# Nanobody mutations against ATP synthase subunit delta

The target was ATP synthase subunit delta from a Gemmatimonadota bacterium.

Target sequence: MRDETVARNYAETLFELAQRHEGVEVYQAGIEAVARLIDENPDVRTFFETPRISGAEKKAVIRRAFGEALPKHLVNFLQITIDKRRQRLLRDIARAYHALVDEHMNRVHVEVTLARELPEDAIEELKAVLGRMLGREAIPHVRIKPQILGGVVVRAGDTIYDGSLRRRLDGMRRRLLHADLPSAAEA

Starting nanobody, numbered sequentially along the chain: QVQLQESGGGLVQAGGSLRLSCAAAGRTFGILAIGWFRQAPGKEREFVGTMALIIGKTYYADSVKGRFIISRDNAKNTVYLQMNSLKPEDTAVYYCAAAPRPSRTSSEYDYWGQGTQVTVSS

Predicted complex (target, then binder):
Amino acid sequence: MRDETVARNYAETLFELAQRHEGVEVYQAGIEAVARLIDENPDVRTFFETPRISGAEKKAVIRRAFGEALPKHLVNFLQITIDKRRQRLLRDIARAYHALVDEHMNRVHVEVTLARELPEDAIEELKAVLGRMLGREAIPHVRIKPQILGGVVVRAGDTIYDGSLRRRLDGMRRRLLHADLPSAAEA
Amino acid sequence: QVQLQESGGGLVQAGGSLRLSCAAAGRTFGILAIGWFRQAPGKEREFVGTMALIIGKTYYADSVKGRFIISRDNAKNTVYLQMNSLKPEDTAVYYCAAAPRPSRTSSEYDYWGQGTQVTVSS
């Protein structure tokens, strides 16, 4: 299998992890930082690539170096590349991941929780408002949850939008949306 | 080889606020934390706070927790220290420092700025 195809498969796996966890941009910053560190430091690259050093030792170094600096699942992903003997591809993986992030940023899936259903034309207007606010094409996924305090909660990835977004939506669609958004993401 | 430059120090009344800036220039790959330290006259340099840059997690010394806030502007490659409710005991030279991982220990920081004076009058 060609190195670019293997690297793309790993990048796609990493992208799915990022979407479920800290977000695609945080994981981009992380994987690119690691790839650059290895590329710019030949002694570090040799350490990770030599067969004379055990996978367990290499993984222990990864945990010590990155365990408090990077997302947990990214650190686990790096350890998997050691187990699969694919660590030499980390730069290629980072590049493929970057391309996935660029493609994703042209379309973004947005969870929209509403207290009441909207007619189809109002959903199209919501999509347009979200697209202008997010700077890219928004793909809304609507859920109805009558008990929400504000009536509109918007989530893009791990970000939950606060009262300032709620006020923008209310200012444009107030008569169609009978609710306030909850406060920004609860810690 | 990263160069760090602090700014924003000065004289302020007790109870007031200041915001320090730490601008990073040069090669920043391998730098995953920016920390703030301070040194008062006649005292040892002490930890103020640090930020894990990728995940945004911050850690503070107990003496400043709740009053100081570390934040970041990725567009300007700049880390800030917002200092609120300042006390005369906060008077010190403040340094930013860069490290490969967040730490409360100054010896883990490989690169240091020149420092900026903060003076809190009573």

All structures were computed, and every change in binding reflects a model's assessment of the predicted interface, not a measurement.

## Arg101Met + Pro102Tyr

Arg101Met + Pro102Tyr was predicted to diminish binding sharply relative to the starting design. In the nanobody's CDR3, Arg101 had donated a hydrogen bond to the backbone of target Arg64, and Pro102 had rested against target Glu68 and Ala69. The mutant could not be placed reliably on the target. Methionine lacks arginine's side-chain donors, and tyrosine is bulkier and less constraining than proline, so either mutation could have been responsible. The starting design remained the current lead.

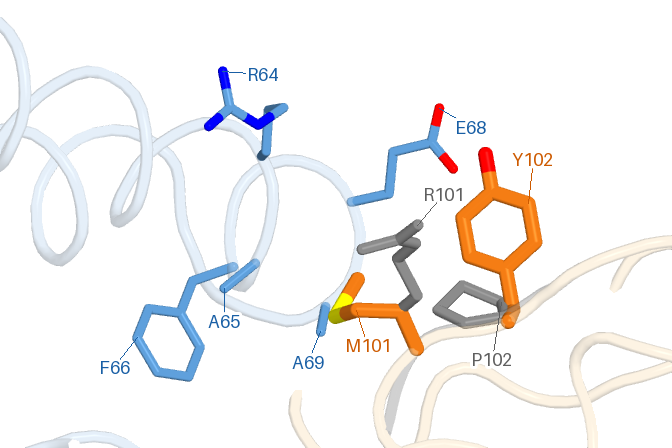
Arg101Met + Pro102Tyr is overlaid on the earlier pose near target Arg64, Glu68 and Ala69, with old side chains in gray, new ones in orange and target residues in blue. These views use one predicted model apiece and draw its polar contacts as dashes; some don't hold up in repeat predictions, and the text doesn't count them.

## Ile55Arg + Ser106Ala

The Ile55Arg + Ser106Ala mutant was a better predicted binder and became the current lead. In CDR2, Ile55 had packed against target Leu70 and Pro71. Arg55 kept those contacts, extended them to target Glu68 and Ala69, and formed both a salt bridge with Glu68 and a hydrogen bond to its backbone. Arginine plausibly suited this site because its aliphatic stem can cover nonpolar residues while its charged tip reaches polar partners. CDR3 position 106 made no consistent contact as serine or alanine. The contacts therefore pointed to Arg55, although the two mutations were not separated.

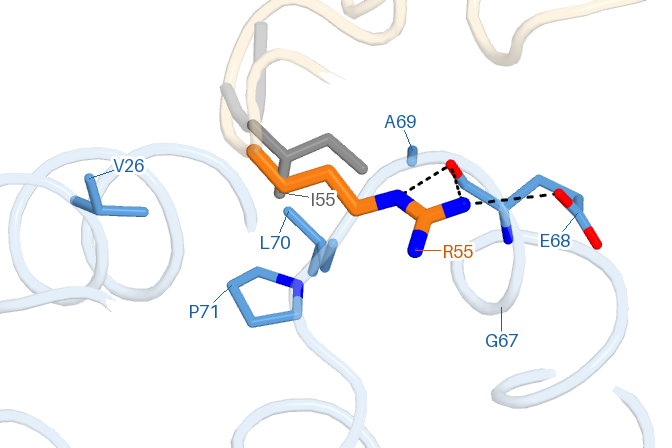
Ile55Arg is shown with target Glu68, Ala69, Leu70 and Pro71.

## Ala106Arg

Ala106Arg left predicted binding essentially unchanged. Neither side chain engaged the target steadily, suggesting that this CDR3 position lay outside the interface and could tolerate added size and charge. The current lead kept Ala106.

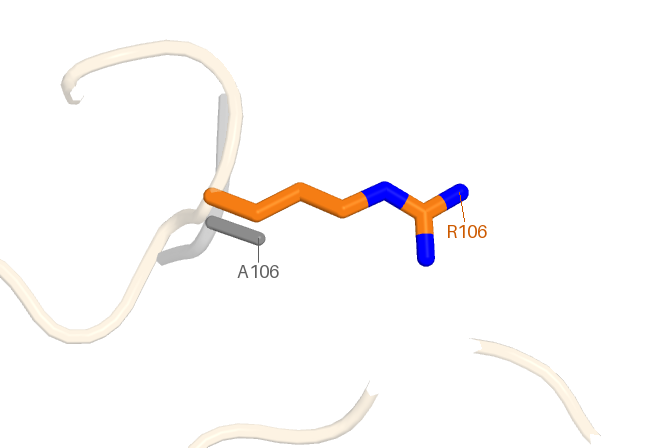
Ala106Arg is shown with no target residue close enough to be drawn.

## Ile54Leu + Arg55Ile

Combining Ile54Leu + Arg55Ile gave a much poorer predicted binder, which was not retained. In the current lead, CDR2 residue Ile54 lay against target Ala29 and Gly30, in a helix, and Leu70, in a loop. Leucine moved the side-chain branch outward, while the return to Ile55 removed the groups that bonded to target Glu68. No dependable pose emerged. Since the starting design had docked with Ile55, the reversion alone seemed an incomplete explanation.

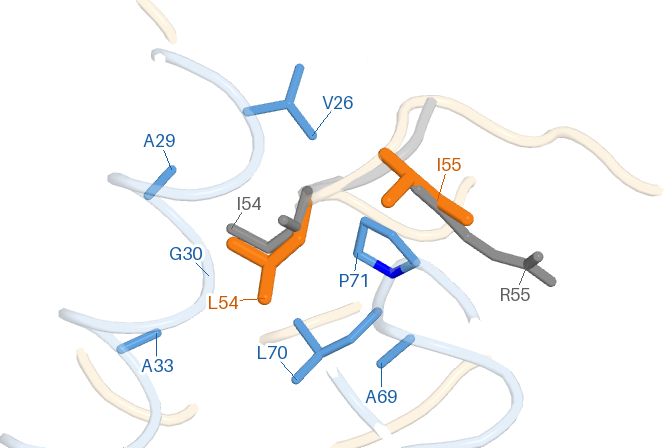
Ile54Leu + Arg55Ile is superimposed on the earlier pose beside target Ala29, Gly30, Leu70 and Pro71.

## Phe29Leu + Ile54Leu

Phe29Leu + Ile54Leu was predicted to diminish binding, and the current lead stood. In CDR1, Phe29 had contacted target Arg36 and Glu40, whereas Leu29 met target Glu32 and Arg36. Leu54 kept target Ala29 but exchanged Gly30 and Leu70 for Val26 and Pro71.

Other contacts moved too. Nanobody Arg27 gained target Arg36, nanobody Leu32 traded target Phe66 for Ala33, and nanobody Arg55 lost target Pro71. This pattern suggested a shift into a less favorable fit, which could not be assigned to either mutation from this mutant alone.

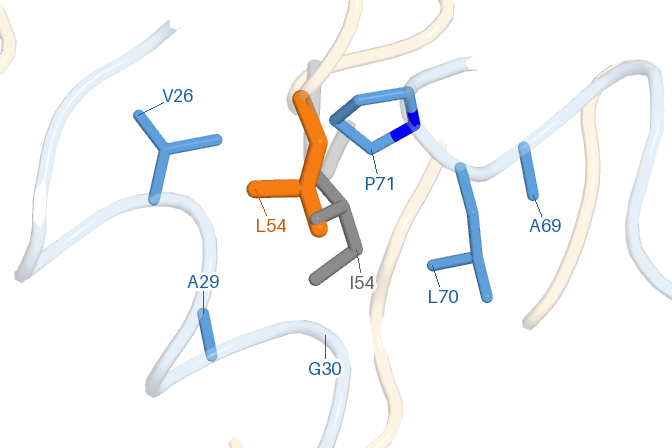
Ile54Leu is shown among target Val26, Ala29, Gly30, Leu70 and Pro71.

## Phe29Ile + Ile54Glu

With Phe29Ile + Ile54Glu, predicted binding fell steeply, and the pair was discarded. The model found no convincing arrangement of the two proteins. Glu54 would have put a carboxylate against the nonpolar patch of target Ala29, Gly30 and Leu70, probably at a cost in desolvation. The β-branched Ile29 might also have fitted poorly where phenylalanine had lain along target Arg36 and Glu40.

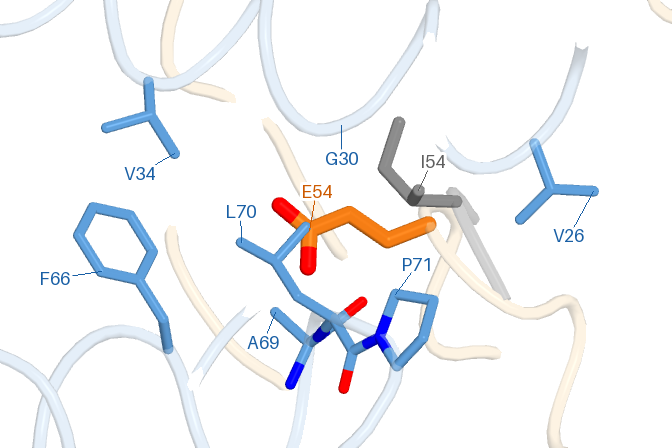
Ile54Glu is laid onto the earlier pose near target Gly30, Phe66, Ala69 and Leu70.

## Pro100Asn + Pro102Lys

Pro100Asn + Pro102Lys was a far poorer predicted binder than the current lead and was rejected. Nanobody Pro100 had only grazed target Ala65 and Ala69, while Pro102 had sat against target Glu68 and Ala69. The mutant's position on the target was uncertain. Proline restricts backbone rotation, so replacing both may have loosened CDR3 as well as removing compact nonpolar surfaces.

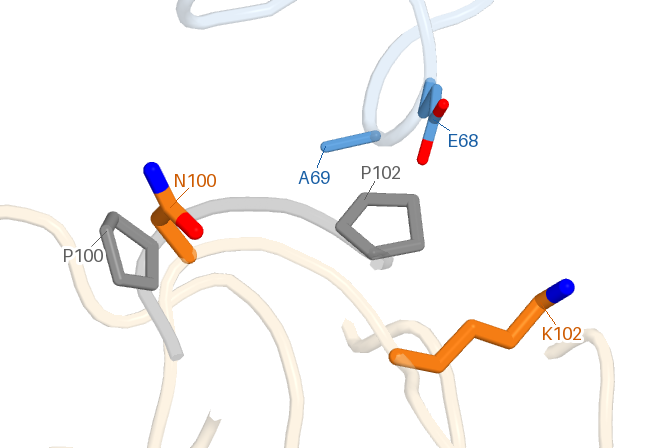
Pro100Asn + Pro102Lys is shown beside target Glu68 and Ala69.

## Leu32Ala + Ile54Leu

Leu32Ala + Ile54Leu was predicted to diminish binding greatly and was not carried forward. CDR1 residue Leu32 had made hydrophobic contacts with target Phe66 and Ala69, which alanine was probably too short to preserve. Leu54 simultaneously reshaped the surface facing target Ala29, Gly30 and Leu70. With both nonpolar sites altered, no reliable complex was obtained.

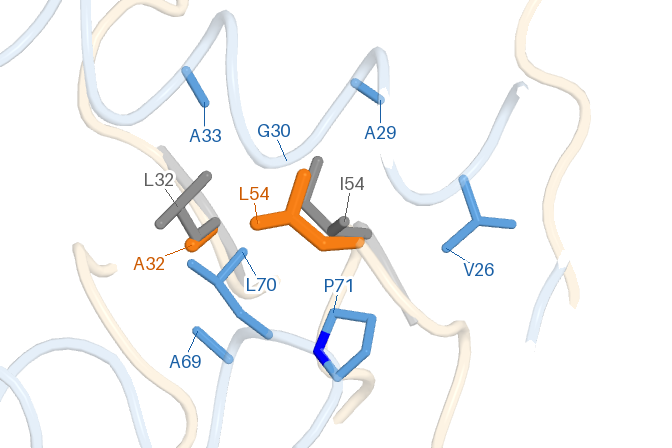
Leu32Ala + Ile54Leu is overlaid on the earlier pose near target Ala29, Gly30, Ala33, Ala69 and Leu70.

## Leu32Ile

Leu32Ile alone produced a much poorer predicted binder, so the current lead kept Leu32. The packing against target Phe66 and Ala69 gave way to an ill-defined pose. Isoleucine matches leucine in size and is similarly hydrophobic, but branches closer to the backbone. The site therefore appeared to depend on side-chain shape as well as nonpolar character.

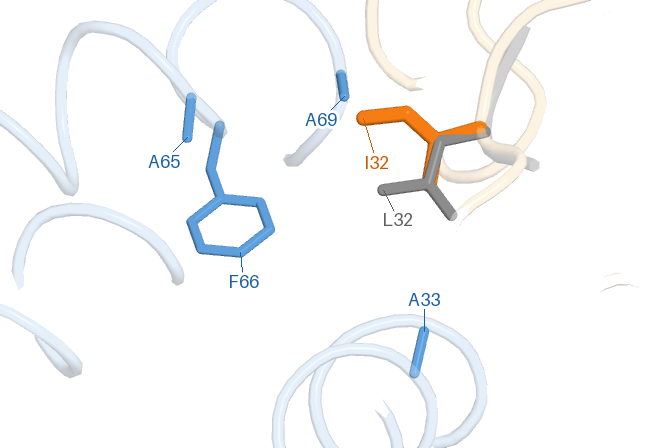
Leu32Ile is placed on the earlier pose beside target Ala33, Ala65, Phe66 and Ala69.

## Phe29Trp + Pro100Glu

A large drop in predicted binding followed Phe29Trp + Pro100Glu, and neither mutation was kept. The mutant did not dock with confidence. Tryptophan may have been too bulky for the place phenylalanine had occupied against target Arg36 and Glu40. Alternatively, Glu100 may have disturbed CDR3 by replacing a rigid proline with a charge near target Ala65 and Ala69.

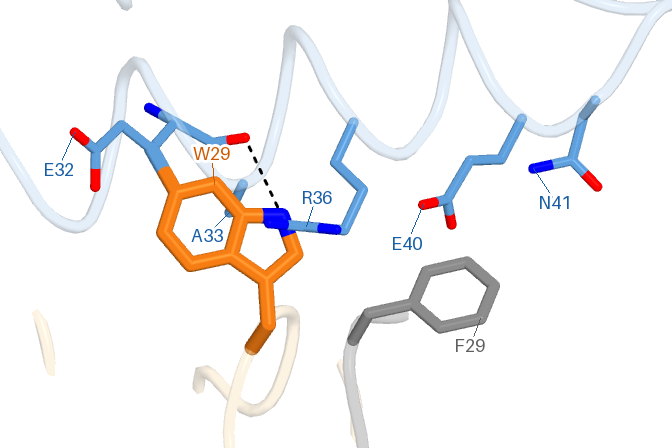
Phe29Trp is shown with target Glu32, Ala33, Arg36, Glu40 and Asn41.

## Ile54Leu

On its own, Ile54Leu was predicted to diminish binding severely and was set aside. Ile54 had fitted against target Ala29, Gly30 and Leu70, but its isomer yielded no trustworthy pose. Alanine and glycine leave a shallow surface on a helix, which isoleucine's branching may have matched more closely. This mutation could thus have contributed to the losses in all three earlier pairs that contained it.

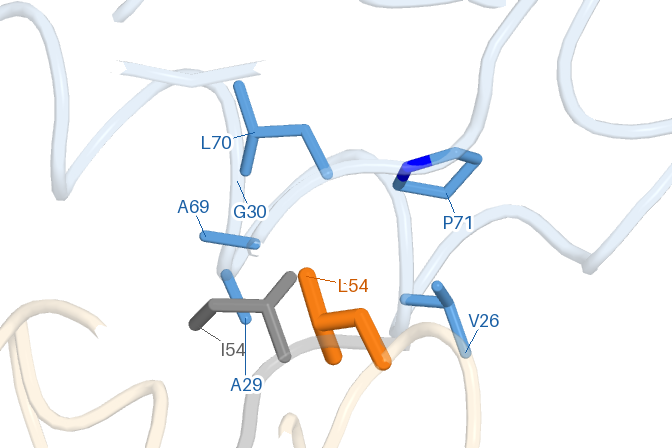
Ile54Leu is shown near target Val26, Ala29, Gly30, Leu70 and Pro71.

## Pro102Lys

The Pro102Lys mutant was a far poorer predicted binder, leaving the current lead in place. Proline had packed against target Glu68 and Ala69. Lysine might in principle have paired with that glutamate, but the model settled on no clear binding mode. The ring's compact shape or backbone restraint probably mattered more than a complementary charge.

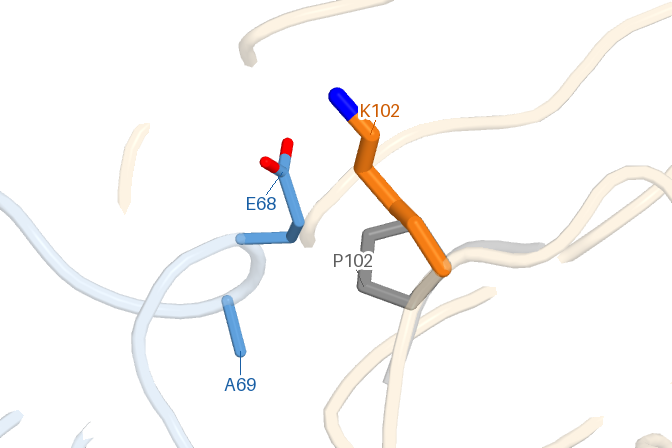
Pro102Lys is superimposed on the earlier pose next to target Glu68 and Ala69.

## Ala52Lys + Tyr59Lys

Ala52Lys + Tyr59Lys was predicted to diminish binding drastically and was dropped. In CDR2, Ala52 had lightly touched target Glu68 and Ala69, and Tyr59 had hydrogen-bonded to Glu68. Two added positive charges near that acidic residue did not yield a credible complex. Lys52 may have crowded the target loop, or the flexible Lys59 may have failed to replace tyrosine's well-positioned hydroxyl.

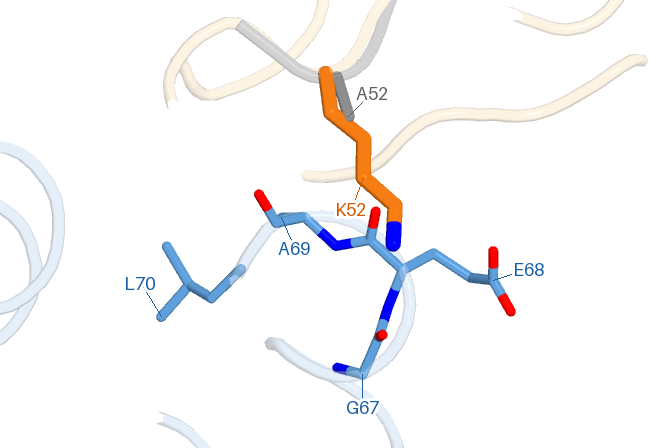
Ala52Lys is overlaid on the earlier pose beside target Gly67, Glu68, Ala69 and Leu70.

## Arg55Val + Arg101Ser

Arg55Val + Arg101Ser made the nanobody a much poorer predicted binder, and both arginines were kept. Valine could not reproduce the salt bridge and hydrogen bond from Arg55 to target Glu68, and probably lacked the reach to span Glu68 through Pro71. Arg101 had only brushed target Arg64, Ala65 and Ala69 in the current lead. The changes at position 55 thus offered the more obvious explanation for the unresolved pose, though a contribution from Ser101 was not excluded.

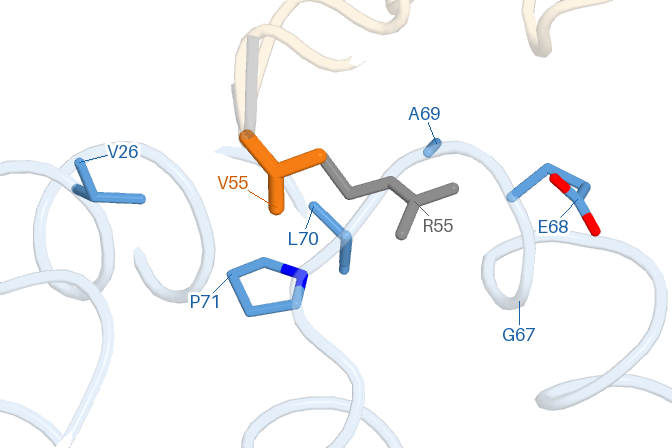
Arg55Val is laid onto the earlier pose alongside target Glu68, Ala69, Leu70 and Pro71.

## Phe29Ile + Arg101Trp

For Phe29Ile + Arg101Trp, the model predicted a large loss of binding, and the current lead was unchanged. No well-supported pose was found. Ile29 altered the contact with target Arg36 and Glu40, while Trp101 put a rigid ring system where a flexible arginine had skimmed target Arg64, Ala65 and Ala69. The contacts did not reveal which mutation mattered more.

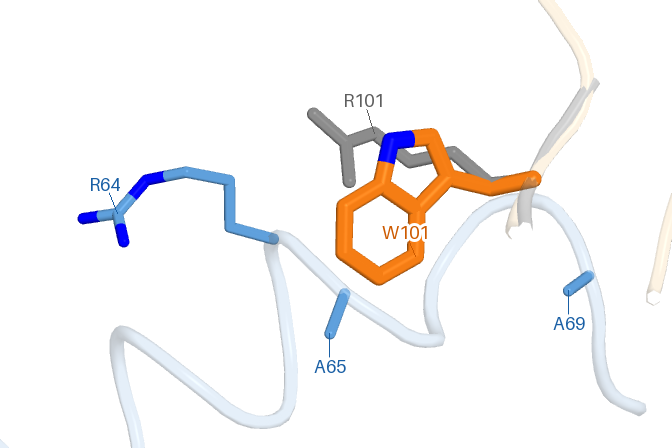
Arg101Trp is placed on the earlier pose near target Arg64, Ala65 and Ala69.

## Ala52Glu + Arg55Thr

Ala52Glu + Arg55Thr ranked as a far poorer predicted binder and was not adopted. Glu52 introduced a negative charge where alanine had just reached target Glu68 and Ala69, and Thr55 removed the positive charge that had paired with Glu68. Repulsion, together with reduced coverage of target Leu70 and Pro71, could explain why the mutant lacked a reliable pose.

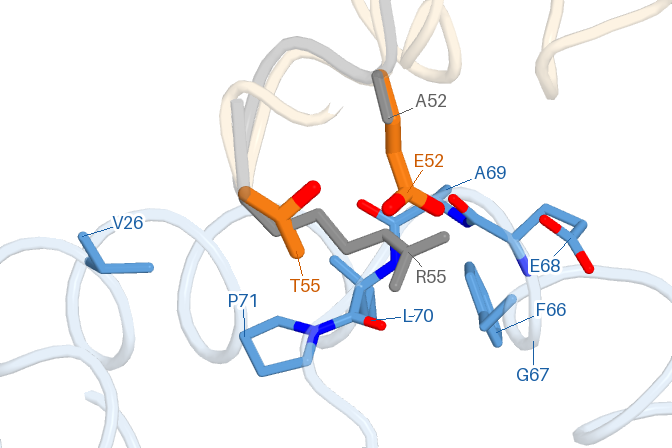
Ala52Glu + Arg55Thr is overlaid on the earlier pose with target Glu68, Ala69, Leu70 and Pro71.

## Phe29Leu

By itself, Phe29Leu was predicted to boost binding, and the mutant became the current lead. Leu29 packed against the same target residues as phenylalanine, Arg36 and Glu40, so the contacts did not explain the gain. A smaller, more flexible side chain may have settled better along their aliphatic stems. The result also implicated Leu54 in the earlier loss with Phe29Leu + Ile54Leu.

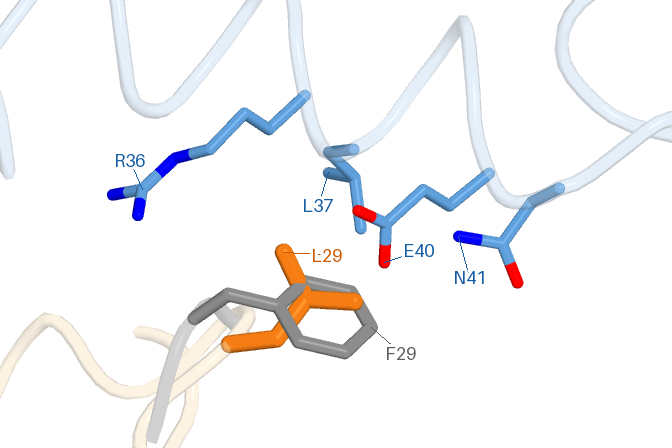
Phe29Leu is shown with target Arg36, Leu37, Glu40 and Asn41.

## Arg55Tyr

Arg55Tyr was a poorer predicted binder than the current lead and was not retained. Tyrosine preserved the packing against target Ala69, Leu70 and Pro71 but lost the hydrogen bond to the Glu68 backbone. Nanobody Ala52 gained contact with target Ala69, while nanobody Arg101 lost its hydrogen bond to the backbone of target Arg64. The Arg55 salt bridge was already absent from this lead's model, suggesting that arginine's advantage here lay in backbone hydrogen bonding.

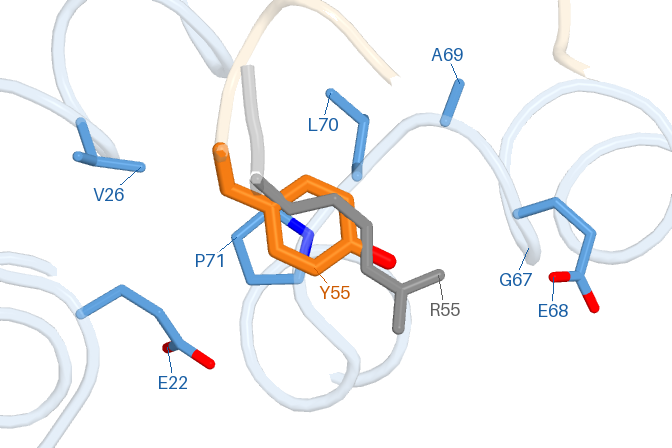
Arg55Tyr is shown near target Val26, Glu68, Ala69, Leu70 and Pro71.

## The resulting design

The best design carried Phe29Leu + Ile55Arg + Ser106Ala. It was a far better predicted binder than the starting nanobody, and its interface was modelled with moderate confidence.

Final sequence: QVQLQESGGGLVQAGGSLRLSCAAAGRTLGILAIGWFRQAPGKEREFVGTMALIRGKTYYADSVKGRFIISRDNAKNTVYLQMNSLKPEDTAVYYCAAAPRPSRTASEYDYWGQGTQVTVSS

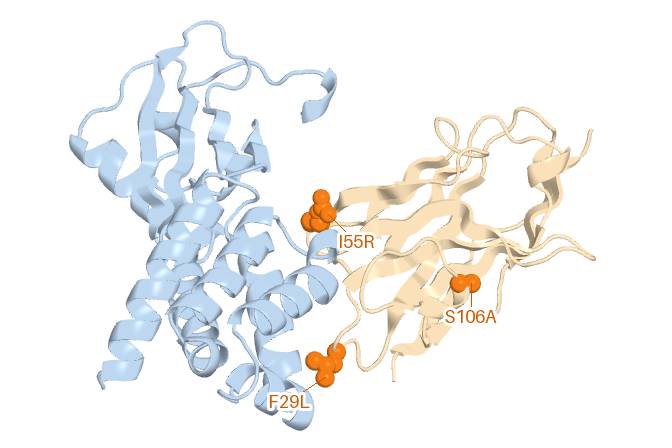
The final complex is shown with the target in pale blue, the nanobody in pale orange and the side chains that differ from the start as orange spheres.

## What the predictions favored

The predictions favored closely fitted aliphatic side chains at three nanobody positions: Leu32 against target Phe66 and Ala69, Ile54 against target Ala29, Gly30 and Leu70, and Leu29 along target Arg36 and Glu40. In CDR3, they favored the compact, rigid Pro102 against target Glu68 and Ala69.

Position 55 was best served by arginine, which covered target Ala69 through Pro71 while hydrogen-bonding to the Glu68 backbone. Nanobody Tyr59 also hydrogen-bonded to target Glu68, Arg27 formed a salt bridge with target Glu40, and Arg101 bonded to the backbone of target Arg64 despite the nearby like charge. These three residues were never mutated singly, so their individual value remained uncertain. Position 106 appeared permissive.

The clearest changes to avoid were leucine–isoleucine swaps at nanobody positions 32 and 54, lysine at 102 and tyrosine at 55. Paired mutations also argued, less directly, against charges at 52 or 54, short side chains at 55, isoleucine or tryptophan at 29, and replacement of Pro100. Overall, the predictions favored precise nonpolar fit supported by hydrogen bonds, and a charge placed near target Glu68 was no substitute for that fit.